The binder covers a surface of diphosphoinositol-polyphosphate diphosphatase made up of several loops, two strands and two helical stretches, rich in charged side chains. All structures and binding outcomes described here are computed, and none comes from an assay.

Target sequence: MKLKPNQTRTYDGEGFKKRAACLCFKNEREEEVLLVSSSRHPDQWIVPGGGMEPEEEPCGAAVREVFEEAGVKGKLGRLLGVFEQNQDRKHRTYVYVLTVTETLEAWEDSVNIGRKREWFTVDDAIKVLQSHKPVHAEYLRRLQLSCSPTNGNSILPSPQPNDNFPHYSATANTPSTGSVLGSSRR

Starting design: SEEDRRQLEAAIALSDAALEATDDEDELLDYADAILGYFPLSPENREIVLERRRQLKREVRRRAYEAAQ

Co-folded model of the target and the binder:
Amino acid sequence: MKLKPNQTRTYDGEGFKKRAACLCFKNEREEEVLLVSSSRHPDQWIVPGGGMEPEEEPCGAAVREVFEEAGVKGKLGRLLGVFEQNQDRKHRTYVYVLTVTETLEAWEDSVNIGRKREWFTVDDAIKVLQSHKPVHAEYLRRLQLSCSPTNGNSILPSPQPNDNFPHYSATANTPSTGSVLGSSRR
Amino acid sequence: SEEDRRQLEAAIALSDAALEATDDEDELLDYADAILGYFPLSPENREIVLERRRQLKREVRRRAYEAAQ
């Protein structure tokens, strides 16, 4: 990784802060997701995630953030999309699916700030996220569309998982090019 | 080397000063990232400054959590 300021910063070329998050599922059925309490509003729930470190890859950041915030390890799965928030702060969040394989009883944020975690069904998670973190609720809605037999979020002008500049349509089933567009938490 | 040590000490001191300048996590980490990019640190010292960045993030989160109690 080079140390050039523009290429090692935690902002993309459009001035969005780069973030990563995971939908951490209890198993591969993707029916129960792990949420954590907000550090700023501890009575509210959020999807675990946070800012990328300098020179960090999005998948590495996603794994690190869920380990730090939720105390879980797992098998990192697909990139669901890159989600953009432009209301309060300009953030772009890479959101991955992760299947939890290990849950730690003491983890960094539990020790540091008493951060709580809890399993929710996807529908209940949407309900508790809707009013204060609608962008996080959208992560879960996008998940539901990608699990549909119809390809509601595979529409051609925007590639799935939304990687991107508008420079191409998805033609592949993998995240074919890294591009930063998405939503953030908070 | 002696220069490496001076640069590490300066980077750490500026990072710690950033914690006194703001309560906002994004602003704090932007300061820390600017510091990290300013100093020509060895890979070893760069990791020390990155670890300090993580400590500052934990501290600003702790302050926010306590303020919300």

The 69-residue minibinder meets the target mainly through its second and third helices. Each trial is compared with the parent, the best design up to that point.

## Trial 1

R58T, in helix 3, gives a predicted loss. Binder Arg58 packs against target Glu108, forms a salt bridge with it and makes a backbone hydrogen bond to target Asn112. Threonine only rests against Asn112, probably because a short, neutral side chain cannot pair with the acid. The starting design remains the parent.

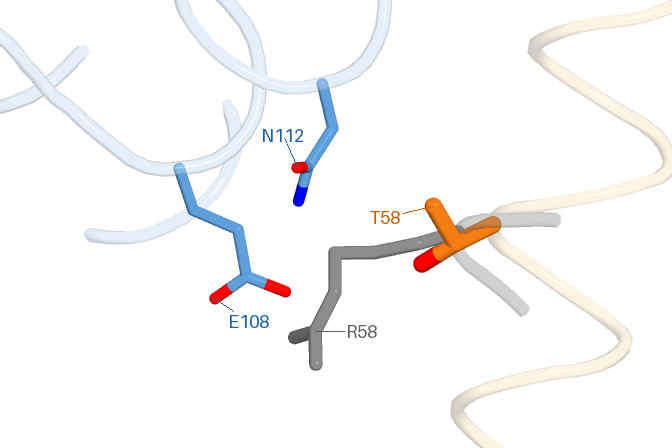
R58T near target Glu108 and Asn112, with the old side chain in gray, the new one in orange and target residues in blue. Here and below, any dashes link polar atoms that lie close in one sampled model; only those that persist from model to model count as bonds in the text.

## Trial 2

With L29Y, predicted affinity decreases sharply, and the substitution is dropped. Binder Leu29, in helix 2, has no persistent target contact, yet the variant cannot be placed confidently on the target. Lost contacts do not explain this; the larger ring may crowd the interface or the binder's own fold.

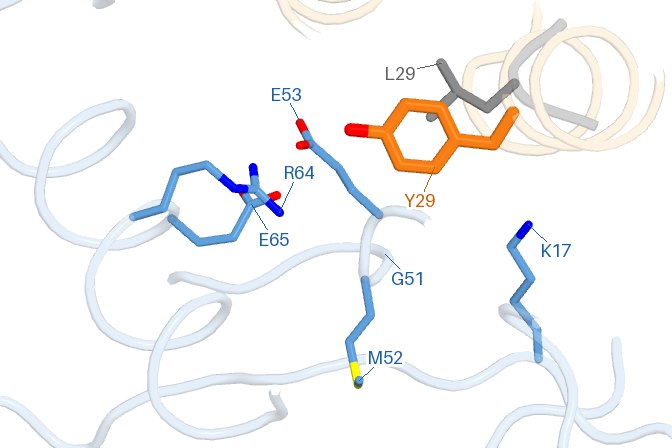
L29Y near target Lys17, Met52, Glu53, Arg64 and Glu65.

## Trial 3

D30E leaves predicted affinity about the same. Either acid at this helix 2 position packs against target Tyr11 and hydrogen-bonds to it. The binder shifts, however, and the salt bridge to target Lys17 passes from binder position 30 to Asp26, which may compensate. The parent keeps Asp30.

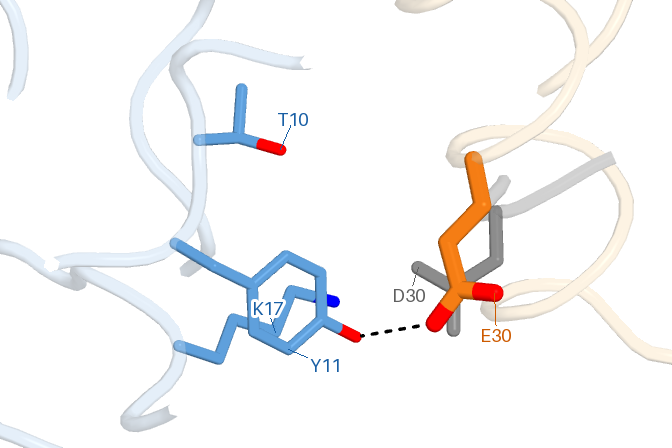
D30E beside target Thr10, Tyr11 and Lys17.

## Trial 4

A64Q/Y65L/Q69I, at the binder's C-terminal end, brings a large predicted loss and is discarded. Binder Gln64 gains packing on target Arg40, Leu65 touches target Pro42 and Ile113 as the tyrosine does, and Ile69 gives up a marginal contact with Pro42. Binder Arg58 also loses its hydrogen bond to target Asn112. These modest changes do not readily explain the outcome, and no one substitution can be blamed.

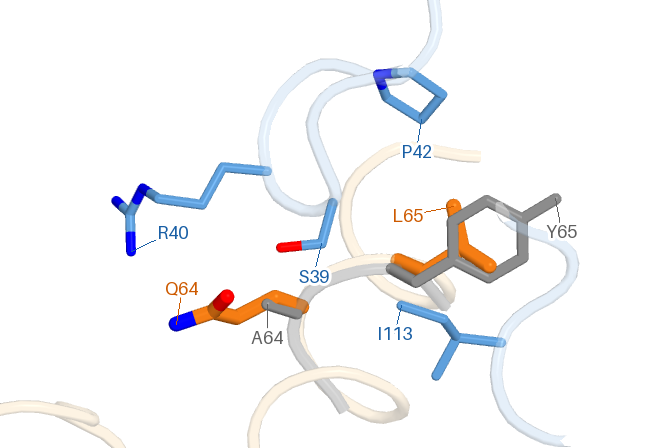
Y65L and A64Q near target Arg40, Pro42 and Ile113.

## Trial 5

Y65F makes no appreciable difference to predicted affinity. The helix 3 ring still lies against target Ile113, though no longer against Pro42, suggesting that the hydroxyl contributes little. Tyr65 stays in the parent.

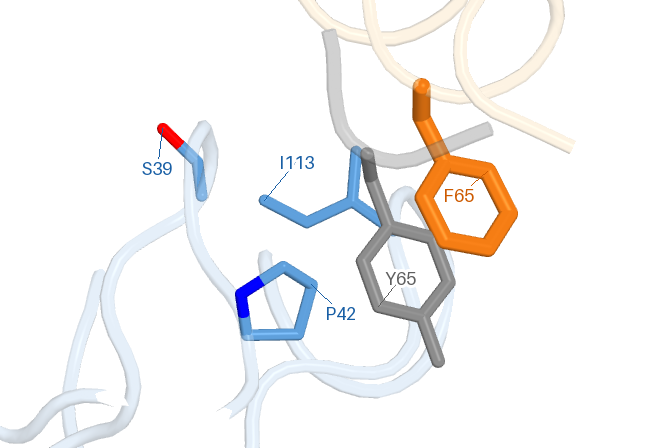
Y65F beside target Pro42 and Ile113.

## Trial 6

Predicted affinity decreases steeply with R53I. Binder Arg53, in helix 3, packs against target Glu53 and Pro54 but sits near the like charge of target Lys17. Isoleucine removes that charge, yet no reliable binding arrangement emerges. Arginine's long reach may matter more than the repulsion, and it is retained.

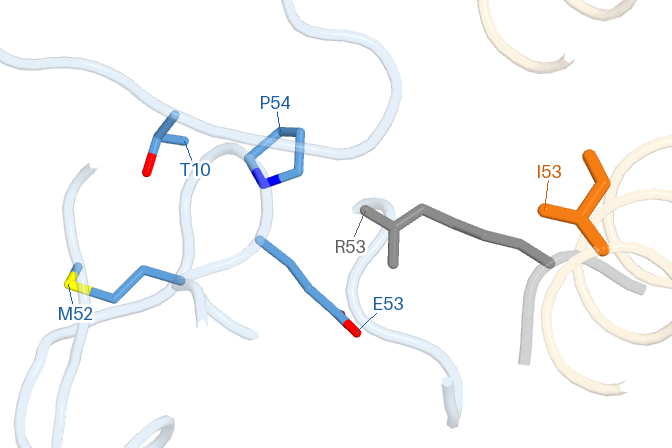
R53I near target Met52, Glu53 and Pro54.

## Trial 7

R58H/A64Y/A68Q, all in helix 3, produces a large predicted loss, with no well-defined complex. In the parent, binder Ala64 has no lasting target contact, Ala68 grazes target Arg40, and Arg58 pairs with target Glu108. Losing that pair would fit trial 1, but the bulkier replacements for alanine could also contribute. None is kept.

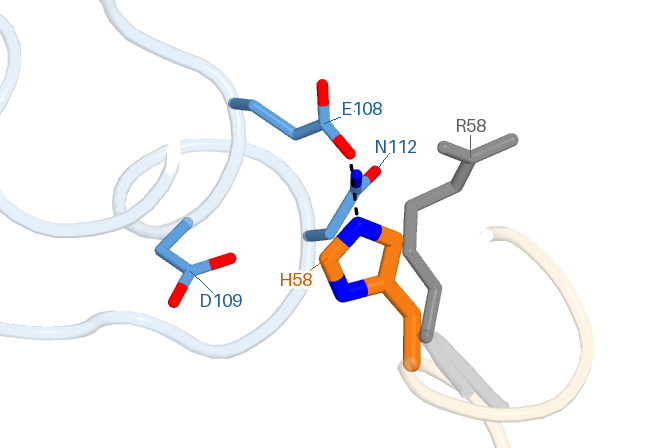
R58H near target Glu108, Asp109 and Asn112.

## Trial 8

D26E, in helix 2, yields a predicted gain. Binder Asp26 forms a salt bridge with target Arg89; glutamate preserves it, packs against that arginine and adds a hydrogen bond to target His91. The extra methylene seems to supply useful reach with the same charge. Meanwhile, binder Arg53 loses both its packing on target Pro54 and its proximity to target Lys17. This variant becomes the parent.

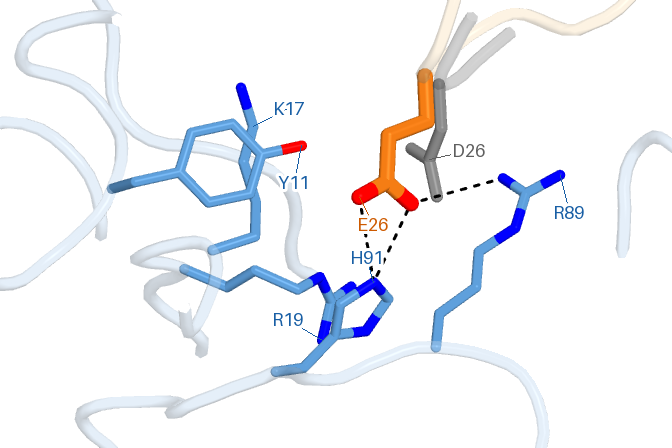
D26E among target Tyr11, Lys17, Arg89 and His91.

## Trial 9

A large predicted loss follows D24H/R46S/A68E, and the parent is unchanged. The substitutions remove the salt bridges from binder loop residue Asp24 to target Arg89 and from helix 3 residue Arg46 to target Glu55. They also put a charge where binder Ala68 touches target Pro42. The variant's placement is uncertain, and these effects cannot be separated.

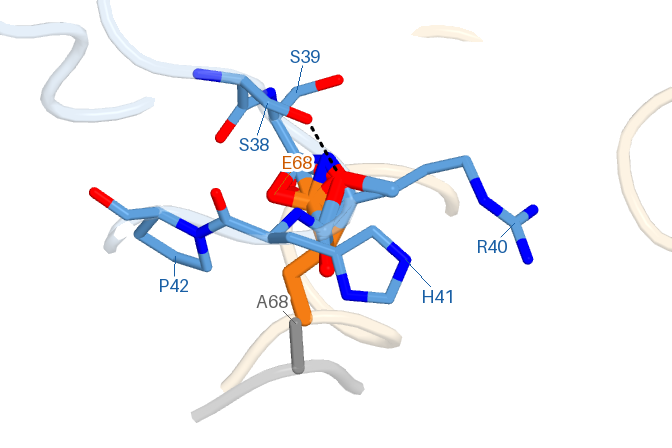
A68E near target Arg40, His41 and Pro42.

## Trial 10

A34E is essentially neutral for predicted affinity and is not adopted here. Binder Ala34, in helix 2, touches target Leu3, whereas glutamate finds no stable partner. Small changes elsewhere, including packing of binder Leu50 on target Pro54, may offset this.

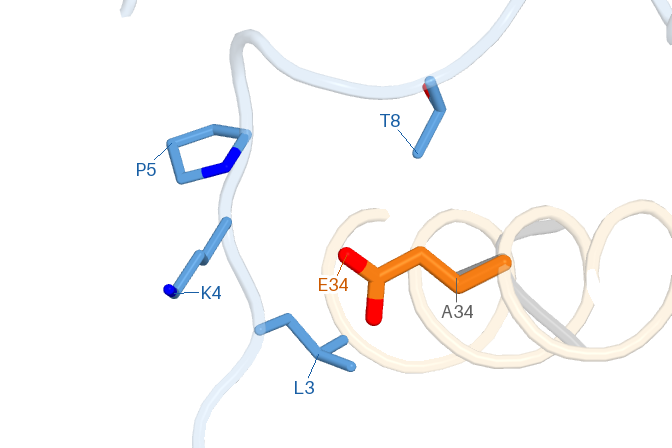
A34E near target Leu3, Lys4, Pro5 and Thr8.

## Trial 11

With E26H/R61V/R62S, predicted affinity decreases greatly, and the binder has no dependable position on the target. In the parent, binder Glu26 engages target Arg89 and His91, Arg61 forms salt bridges with target Glu69 and Asp109, and Arg62 hydrogen-bonds to target Asn112. Removing charges from helices 2 and 3 together plausibly undermines both ends of the interface, although their shares are unknown. The set is rejected.

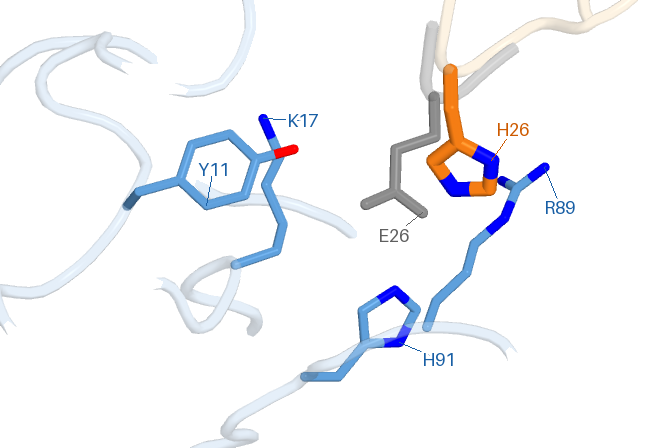
E26H near target Lys17, Arg89 and His91, with the variant superimposed on the parent's pose.

## Trial 12

S15M has little effect on predicted affinity. Neither serine nor methionine at this helix 1 position holds a contact with the target. Binder Arg62 loses its hydrogen bond to target Asn112, apparently at little cost. The parent stands.

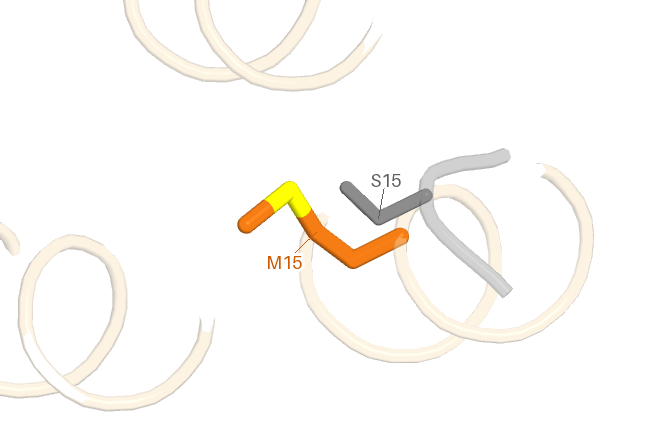
S15M, with no target residue close enough to be drawn.

## Trial 13

Predicted affinity increases with L36Y, in helix 2. Binder Leu36 only brushes target Pro54, whereas tyrosine packs against it and hydrogen-bonds to target Glu55. Aromatic rings often stack well on proline, which may underlie the gain. Binder Arg53 also returns to target Pro54, again near target Lys17. Tyr36 joins Glu26 in the new parent.

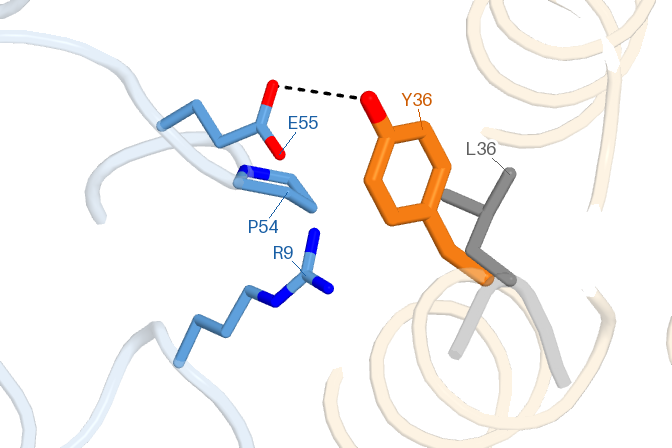
L36Y beside target Arg9, Pro54 and Glu55.

## Trial 14

E26L causes a large predicted loss. Leucine packs against target Lys17 and Arg89 but can form neither the salt bridge to Arg89 nor the hydrogen bond to target His91. Together with trial 8, this suggests that the site needs a carboxylate and that packing alone is insufficient. Binder Glu26 is kept.

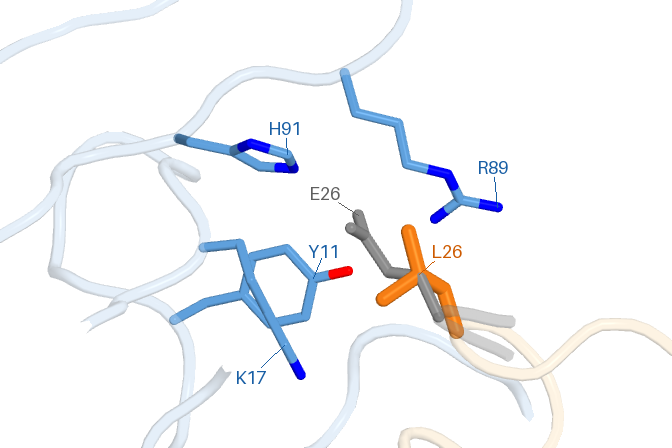
E26L among target Tyr11, Lys17, Arg89 and His91.

## Trial 15

For D33E/Y36L/R52L, predicted affinity decreases markedly, and no confident complex is obtained. Binder Asp33, in helix 2, fits against target Thr8, Thr10 and Pro54 and pairs with target Lys17, so a longer acid may be hard to accommodate. Y36L undoes the substitution of trial 13, while binder Arg52, in helix 3, has no regular target contact. The cause is not isolated, and the parent is retained.

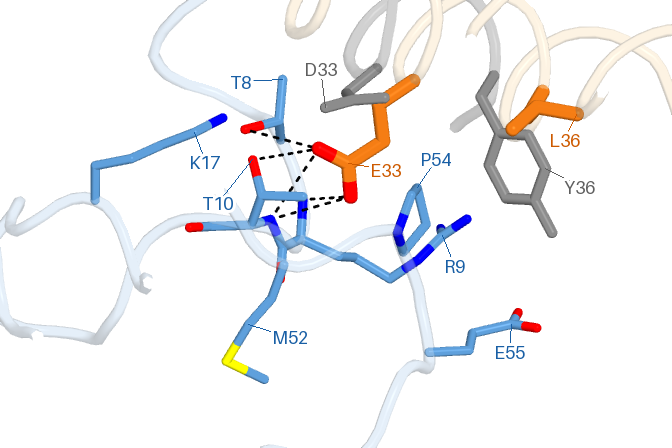
D33E and Y36L near target Thr8, Thr10, Lys17, Pro54 and Glu55.

## Trial 16

I12L/S15M/A34E gives a predicted gain, and all three pass into the parent. None of the new side chains makes a sustained target contact, and binder position 34 loses its packing on target Leu3, so the contacts offer no explanation. S15M and A34E are each neutral on an earlier parent, but I12L, in helix 1, is never tested alone and cannot be given the credit. An indirect effect on the binder's fold is possible.

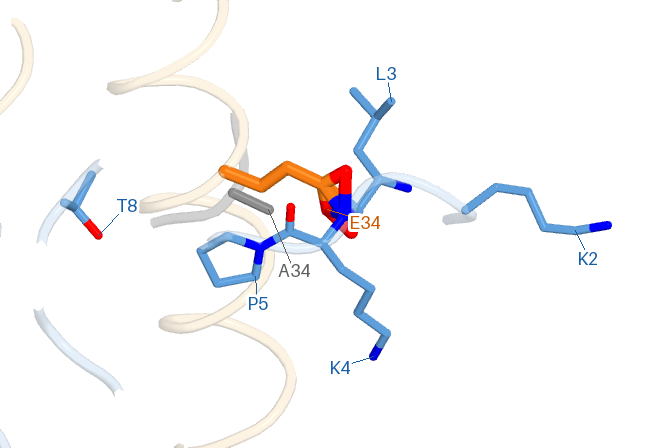
A34E near target Lys2, Leu3, Lys4, Pro5 and Thr8.

## Trial 17

K57R leaves predicted affinity effectively unchanged. Binder Lys57, in helix 3, forms salt bridges with target Glu65 and Glu68 while lying near the like charge of target Arg64. Arginine keeps these and also reaches target Glu69, suggesting that either cation serves here. Lys57 remains.

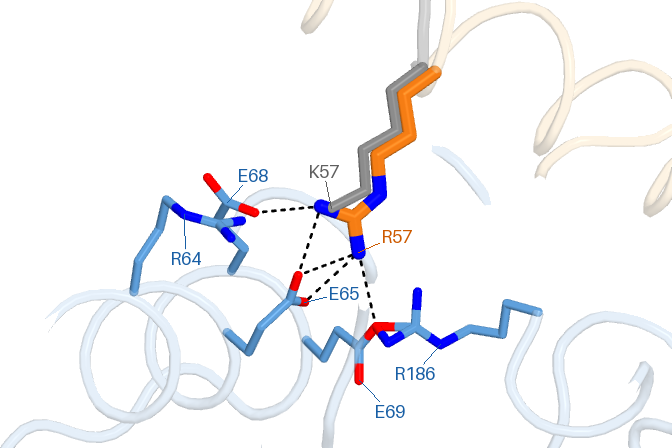
K57R among target Arg64, Glu65, Glu68 and Glu69.

## Design and target preferences

The best design is the variant from trial 16, carrying I12L/S15M/D26E/A34E/L36Y. It shows a large predicted gain over the start and has a confidently modelled interface.

Final design: SEEDRRQLEAALALMDAALEATDDEEELLDYADEIYGYFPLSPENREIVLERRRQLKREVRRRAYEAAQ

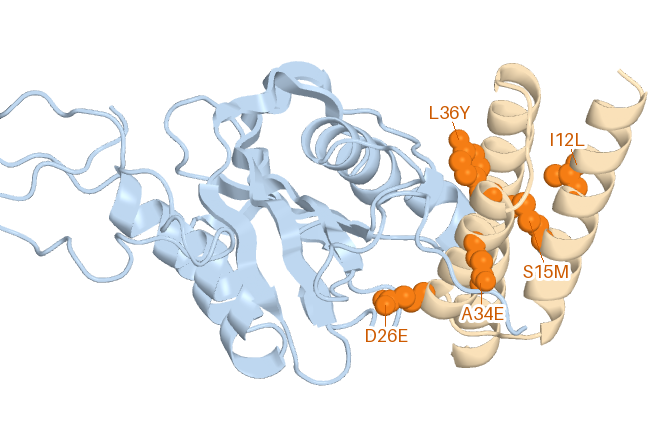
The final complex, with the target in pale blue, the binder in pale orange and side chains that differ from the start as orange spheres.

The predictions favor a binder with complementary charges on each side of the interface. Acids at binder positions 24, 26 and 30 meet target Arg89, His91, Lys17 and Tyr11. Glutamate is preferred at 26, while either acid suits 30. On helix 3, binder Arg54 pairs with target Glu53, lysine or arginine at 57 with target Glu65 and Glu68, Arg58 with target Glu108, and Arg61 with target Glu69 and Asp109.

Between these regions, target Pro54 is surrounded by binder Asp33, Tyr36, Leu50 and Arg53. Tyrosine is favored over leucine at 36, where its packing persists in the final model although its hydrogen bond to target Glu55 does not. At binder position 65, either tyrosine or phenylalanine can cover target Ile113.

The predictions argue against leucine at binder position 26, tyrosine at 29, isoleucine at 53 and threonine at 58, and against removing several paired charges at once.